The target was an ester cyclase with the sequence: MNCNPNDIKAIAKSYACRIWDKKDLTAVEEFLEPNIVIHTLLGDFLGQKPMKDVIQAWLKAFPDLKVNNNDIIAEGDLVMIHWSAKGTHLGEFKGIQATHKPISYAGVTLYRIRDGKIFDYAAYLDMNHLLKQIS

The starting design was a 70-residue minibinder: SNLSPEEQEEEMIEYAREYLRAYKRGESEEFARRLAKEYNVDPEELDKALIDFTQFPGGTWLYDFLQKGQ

Modelled complex:
């Protein structure tokens, strides 16, 4: 990958593609600082393991997931991607066994990037909307 | 249980807060094992569920997961 460390939009796009389209979890180590901060509504996780665990859970459930990066903006060290995703419910997700139903959802992810690495992360999506599609 | 869905969700959010505090101490896997023993569920699956629920909290699905062991 020919990544200019100052091209933070390209870095965020490349990370998202490697994870969700290519299903390549090695991108976590490649793109994220070891002590990445993951913001949640309940507080922060630190480190790459919580990121890998969530990605693995989602890819188990939706192994054919494809993501479109609809809008990408940046200011300072912050990148925001407004994305949409489509896939099929082919594995267990949140205690719900595979229904083989199609799923479609959207959300936003905020990345902060320094020296070519993601060090701060938050993702937001409507979980109830997703769960209704497979209930 | 006679808990409403909202009360079930609130209980799971509290477990998620406890999990996050334990995670910051390097003790989250131990927290998950103790809780899994209490509810008679698989500890590795519960650890993954707690990580996922804590990042995207809401709903009663974690409560339902724990009830499978009861």
């Amino acid at each position: 990958m020919n990544c200019n460390p100052n091209d933070i939009k390209a870095i965020a796009k490349s990370y998202a593609c490697r994870i969700w389209d290519k299903k390549d979890l090695t991108a976590v180590e490649e793109f994220l600082e070891p002590n990445i901060v993951i913001h949640t509504l309940l507080g922060d996780f630190l480190g790459q393991k919580p990121m890998k665990d969530v990605i693995q859970a989602w890819l188990k459930a939706f192994p054919d997931l494809k993501v479109n990066n609809n809008d990408i903006i940046a200011e300072g060290d912050l990148v925001m991607i407004h994305w949409s995703a489509k896939g099929t419910h082919l594995g267990e997700f949140k205690g719900i066994q595979a229904t083989h139903k199609p799923i479609s959802y959207a959300g936003v992810t905020l990345y902060r990037i320094r020296d070519g690495k993601i060090f701060d992360y938050a993702a937001y999506l409507d979980m109830n909307h997703l769960l209704k599609q497979i209930s | 249980s006679n808990l409403s869905p909202e009360e079930q969700e609130e209980e799971m959010i509290e477990y998620a807060r406890e999990y996050l505090r334990a995670y910051k101490r390097g003790e989250s896997e131990e927290f998950a094992r103790r809780l899994a023993k209490e509810y008679n569920v698989d500890p590795e699956e519960l650890d993954k569920a707690l990580i996922d629920f804590t990042q995207f909290p809401g709903g009663t699905w974690l409560y339902d997961f724990l009830q499978k062991g009861q």

All structures and binding effects described here were computed, and none was measured.

## Trial 1: position 51

The first replacement was isoleucine 51 to methionine, in binder helix 3, where the isoleucine lay against target Pro50 and Asp53. The ranking was essentially unchanged, so the start remained the working design. Methionine touched target Phe45 and Pro50, while binder Asp47 lost its salt bridge to target Lys49 and its proximity to the like-charged Asp53. Gains and losses may have cancelled.

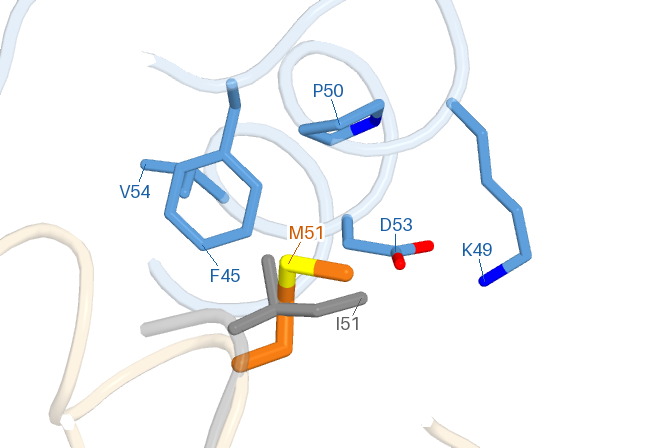
Isoleucine 51 (gray) to methionine (orange), with target Phe45, Pro50 and Asp53 in blue. Each close-up shows one of several predicted models, with close polar atoms joined by dashes; the text follows the consensus of the predictions, so the two can differ.

## Trial 2: position 54

Threonine 54 to arginine altered a helix 3 residue that touched target Phe45 and hydrogen-bonded through its backbone to target Thr40. The calculation disfavored it. Arginine could not be placed reliably, leaving the cause uncertain, though its long, charged side chain may have fitted poorly.

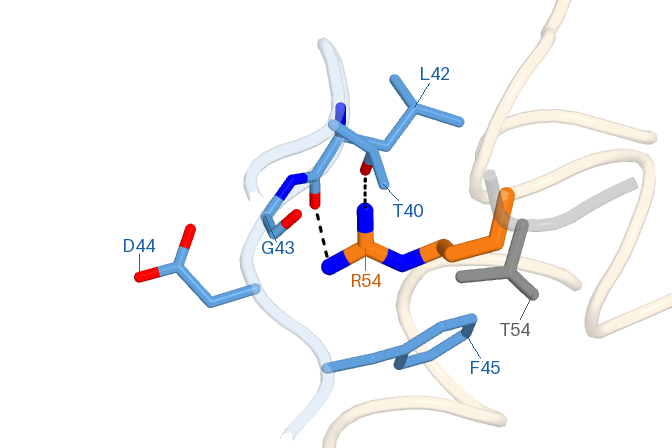
Threonine 54 to arginine, near target Thr40 and Phe45.

## Trial 3: position 13

Isoleucine 13 to valine shortened a helix 1 side chain resting on target Leu42. The variant ranked level with the working design and was not kept. Valine still reached Leu42, suggesting that the extra carbon mattered little.

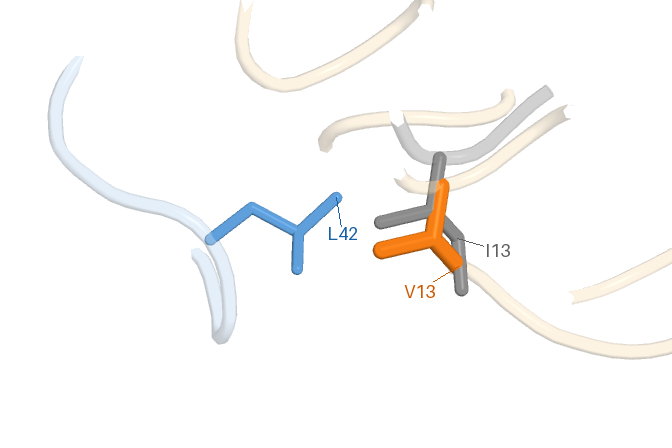
Isoleucine 13 to valine, beside target Leu42.

## Trial 4: position 55

Next came glutamine 55 to phenylalanine, in helix 3. Glutamine had touched target Thr40, Phe45 and Val54 and hydrogen-bonded to the Pro50 backbone. The replacement was predicted to stabilize the complex greatly and entered the working design. The ring contacted target Ile38, Met51, Val54 and Tyr121. Burying a nonpolar side chain among these largely hydrophobic residues probably outweighed the lost hydrogen bond.

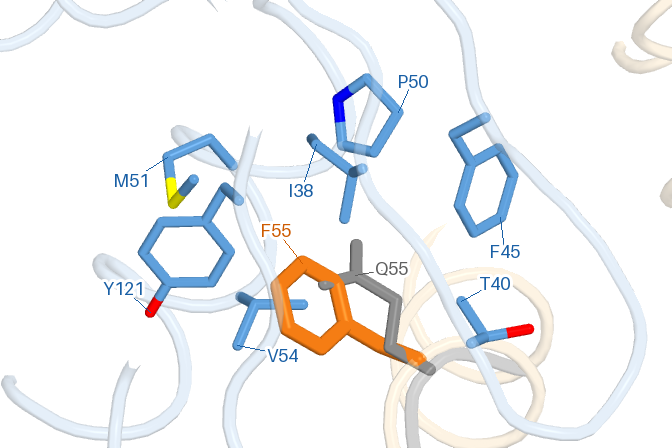
Glutamine 55 to phenylalanine, among target Ile38, Met51, Val54 and Tyr121.

## Trial 5: positions 20, 56 and 57

This trial combined leucine 20 to glycine, phenylalanine 56 to tryptophan and proline 57 to tyrosine. Leu20, in helix 1, had covered target Gly43, Asp44 and Phe45. In the loop after helix 3, Phe56 had touched target Trp58, Ala123, Leu125 and Met127, and Pro57 had met target Leu41 and Leu42.

The combination ranked far worse. Glycine made no lasting contact, whereas both loop positions kept their partners, and tryptophan added target Val54 and a hydrogen bond to the Ala123 backbone. Losing leucine's packing or proline's rigidity could have been responsible, but neither was tested alone.

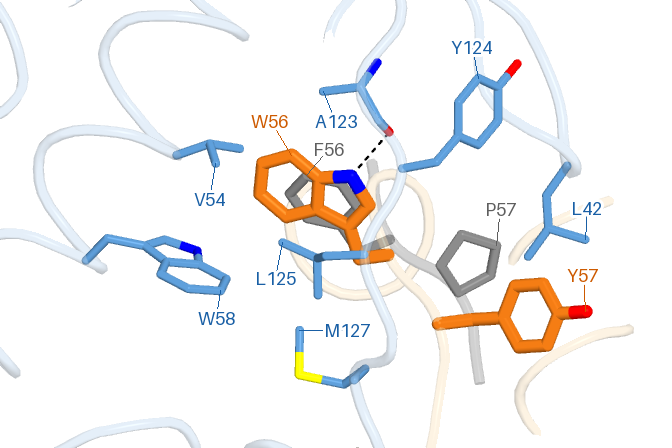
Phenylalanine 56 to tryptophan and proline 57 to tyrosine, with target Leu42, Trp58 and Ala123.

## Trial 6: position 16

Alanine 16 to glutamate changed a helix 1 residue that only grazed target Leu42. It was predicted to impair binding severely. Glutamate made no better contact, and binder Ile13 and Tyr23 lost their packing against target Leu42 and Leu46, respectively. A larger, charged group may have shifted the helix, at a cost that new hydrogen bonds from binder Asp52 did not offset.

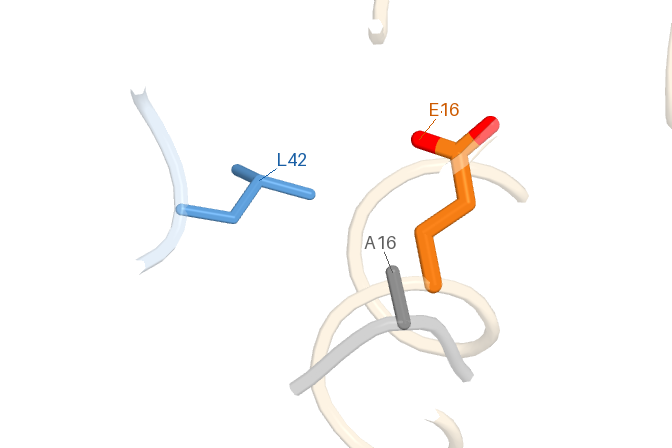
Alanine 16 to glutamate, beside target Leu42.

## Trial 7: positions 29, 52 and 56

The replacements were glutamate 29 to aspartate, aspartate 52 to glutamate and phenylalanine 56 to tryptophan. Glu29, in helix 2, had no consistent target partner, and Asp52, in helix 3, formed a salt bridge with target Lys94. Loop residue Phe56 lay on target Trp58, Ala123, Leu125 and Met127.

The calculation favored the set, which became the working design. Asp29 stayed off the target, while Glu52 kept the salt bridge and reached target Ala57. Trp56 again added target Val54 and the Ala123 backbone bond, although binder Phe55 left target Met51 and Tyr121. The greater reach at 52 and 56 plausibly helped, but the credit could not be divided.

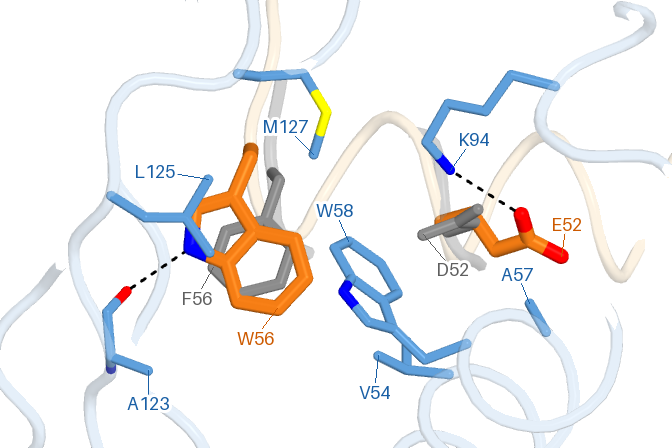
Phenylalanine 56 to tryptophan and aspartate 52 to glutamate, with target Ala57, Trp58, Lys94 and Ala123.

## Trial 8: positions 55, 57 and 68

Phenylalanine 55 to isoleucine was joined by proline 57 to glycine and lysine 68 to leucine. Phe55 had contacted target Ile38, Phe45, Pro50 and Val54, and Pro57 had touched target Leu41 and Leu42. Lys68, in helix 4, had skimmed target Gly95.

Together they were predicted to destabilize the complex greatly. Isoleucine reached only target Thr40 and Phe45, glycine merely brushed target Met127, and leucine settled on target Gly95. Reduced hydrophobic packing and a looser loop were plausible causes that this trial could not separate.

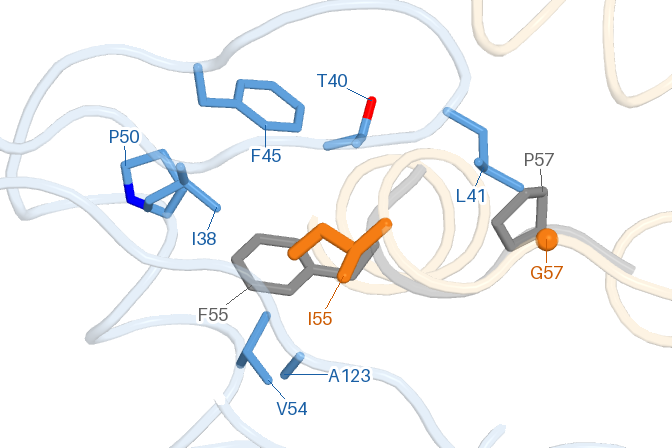
Phenylalanine 55 to isoleucine and proline 57 to glycine, with target Ile38, Leu41 and Phe45.

## Trial 9: positions 13, 23 and 55

This variant carried isoleucine 13 to methionine, tyrosine 23 to phenylalanine and phenylalanine 55 to glutamate. Ile13 had touched target Leu42, and Phe55 the patch around target Ile38. Tyr23, in helix 1, had lain against target Phe45, Leu46 and Pro50, hydrogen-bonding to the Leu46 backbone.

It ranked far worse. Met13 retained its contact, but Phe23 lost target Leu46, hydrogen bond included. Glu55 touched target Val54 and hydrogen-bonded to Trp58, while binder Glu52 lost its salt bridge. Placing a charge in hydrophobic surroundings was probably costly, though the other replacements may have contributed.

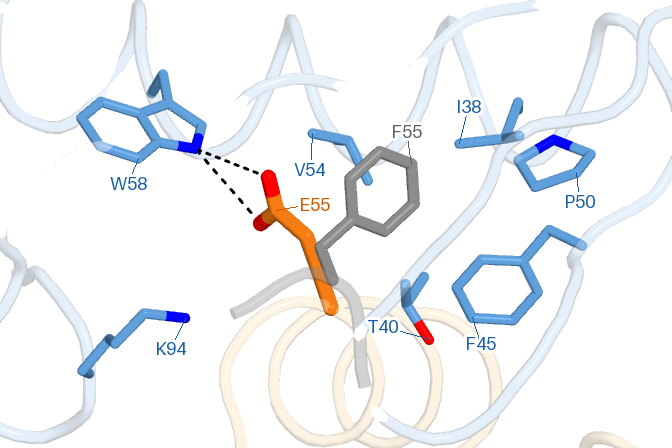
Phenylalanine 55 to glutamate, with target Ile38, Val54 and Trp58.

## Trial 10: position 51

Isoleucine 51 to tryptophan enlarged a side chain that by then touched target Phe45, Pro50 and Asp53. The calculation strongly disfavored it. Tryptophan lay on target Asp53 and Val54, and binder Ile13, Tyr19 and Leu20 all lost contacts. Since flexible methionine had been tolerated, the rigid, bulky ring may have displaced helix 1.

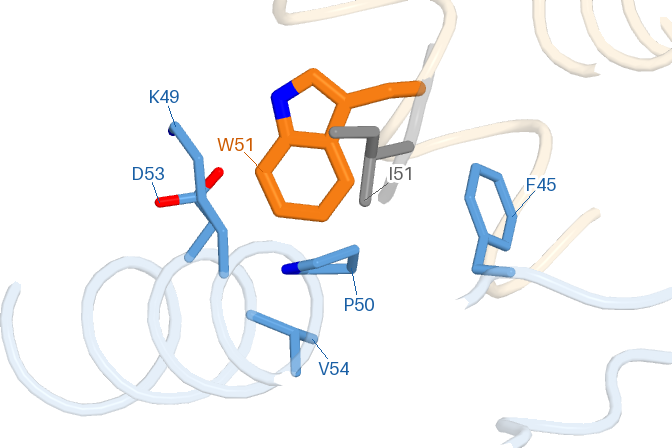
Isoleucine 51 to tryptophan, with target Phe45, Pro50, Asp53 and Val54.

## Trial 11: position 55

Phenylalanine 55 to leucine removed the ring that contacted target Ile38, Phe45, Pro50 and Val54. Predicted binding hardly changed, and phenylalanine stayed. Leucine touched target Thr40, Phe45 and Val54, as glutamine originally had, suggesting that hydrophobic character mattered more here than aromaticity.

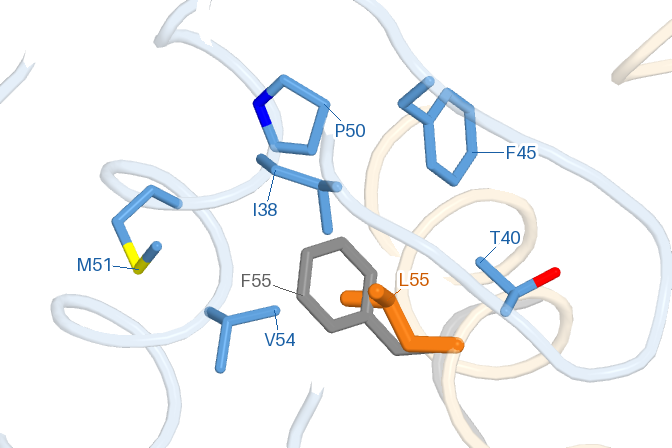
Phenylalanine 55 to leucine, with target Thr40, Phe45 and Val54.

## Trial 12: position 23

Tyrosine 23 to asparagine replaced the helix 1 residue that covered target Phe45, Leu46 and Pro50 and bonded to the Leu46 backbone. It was predicted to improve binding and was carried forward. Asparagine kept the Phe45 contact and the hydrogen bond. Elsewhere, binder Glu52 and Trp56 gained backbone hydrogen bonds to target Lys94, while the Glu52 salt bridge disappeared. The smaller residue may have let the binder settle differently, since its own contacts did not explain the gain.

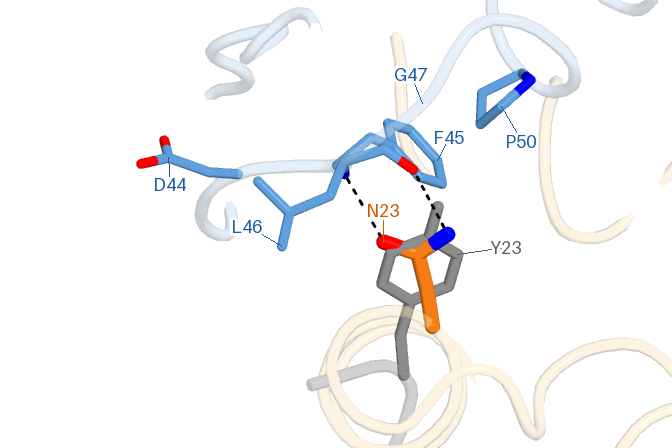
Tyrosine 23 to asparagine, with target Phe45, Leu46 and Pro50.

## Trial 13: position 13

Isoleucine 13 to leucine moved the branch point of the side chain facing target Leu42. The calculation showed no preference, so isoleucine remained. Leucine held the same contact, consistent with a site tolerant of different aliphatic shapes.

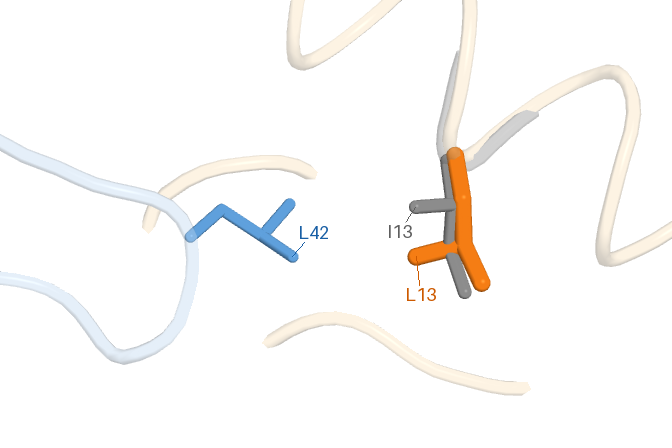
Isoleucine 13 to leucine, beside target Leu42.

## Trial 14: position 17

Arginine 17 to glycine removed a helix 1 side chain in marginal contact with target Leu42. The ranking held steady, and arginine was retained. Glycine had no persistent partner, so the original contact had probably contributed little.

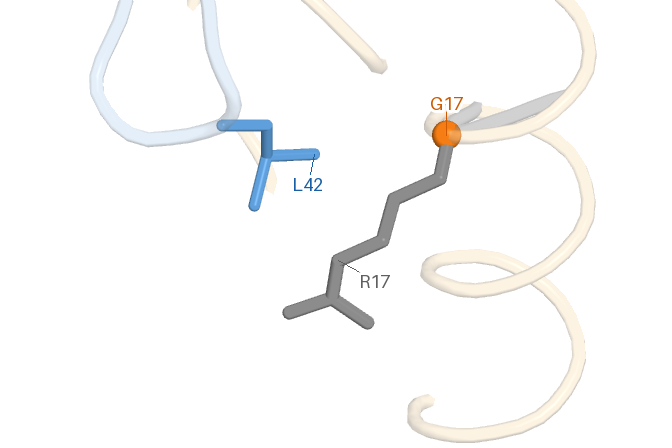
Arginine 17 to glycine, near target Leu42.

## Trial 15: position 24

Lysine 24 to asparagine changed a helix 1 residue hydrogen-bonded to the backbone of target Asp44. The predicted effect was neutral, and lysine stayed. Asparagine kept that bond, added another to the target Leu46 backbone and lay against Phase45's neighbourhood of Phe45 and Leu46. However, binder Ile13 and Leu20 left target Leu42, and binder Trp56 left target Ala123, perhaps offsetting the gains.

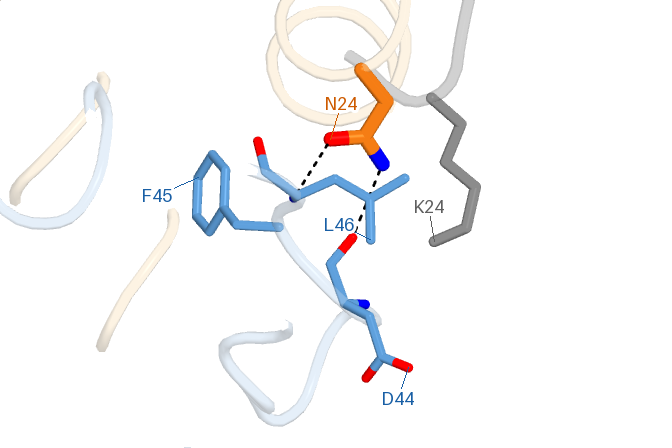
Lysine 24 to asparagine, with target Asp44, Phe45 and Leu46.

## Trial 16: position 23

Asparagine 23 to arginine lengthened the residue that touched target Phe45 and bonded to the Leu46 backbone. The variant ranked worse. Arginine kept Phe45 but lost the hydrogen bond, and the backbone bonds to target Lys94 gave way to the earlier salt bridge. It was probably poorly shaped to reach the Leu46 backbone as tyrosine and asparagine had.

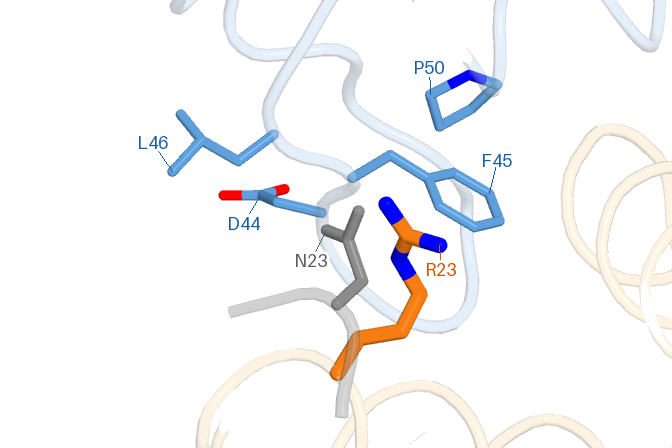
Asparagine 23 to arginine, with target Phe45 and Leu46.

## What the predictions favored

The best design overall came from trial 12: SNLSPEEQEEEMIEYAREYLRANKRGESDEFARRLAKEYNVDPEELDKALIEFTFWPGGTWLYDFLQKGQ

It carried Asn23, Asp29, Glu52, Phe55 and Trp56, ranked far better than the start and had a confidently predicted interface.

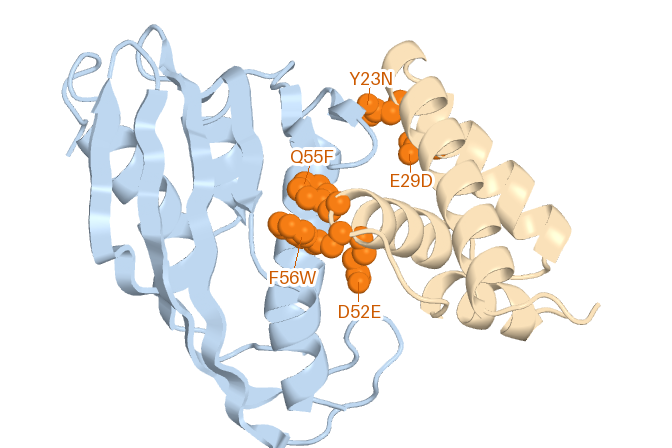
The final complex, with the target pale blue, the binder pale orange and side chains differing from the start as orange spheres.

The predictions most clearly favored a hydrophobic residue at binder position 55, either phenylalanine or leucine, against target Phe45 and Val54. Beside it, an aromatic residue at 56 covered target Trp58, Ala123, Leu125 and Met127. Tryptophan there and glutamate at 52, near target Lys94, were favored as parts of one combination. At 23, the preference was for a compact polar side chain able to hydrogen-bond to the target Leu46 backbone.

Medium-sized nonpolar residues suited binder positions 13, against target Leu42, and 51, against target Phe45 and Pro50. The calculations disfavored glutamate at 16, tryptophan at 51 and arginine at 23 or 54. Replacing binder Leu20 or Pro57, or placing isoleucine or glutamate at 55, also appeared risky, although that evidence came only from combined replacements.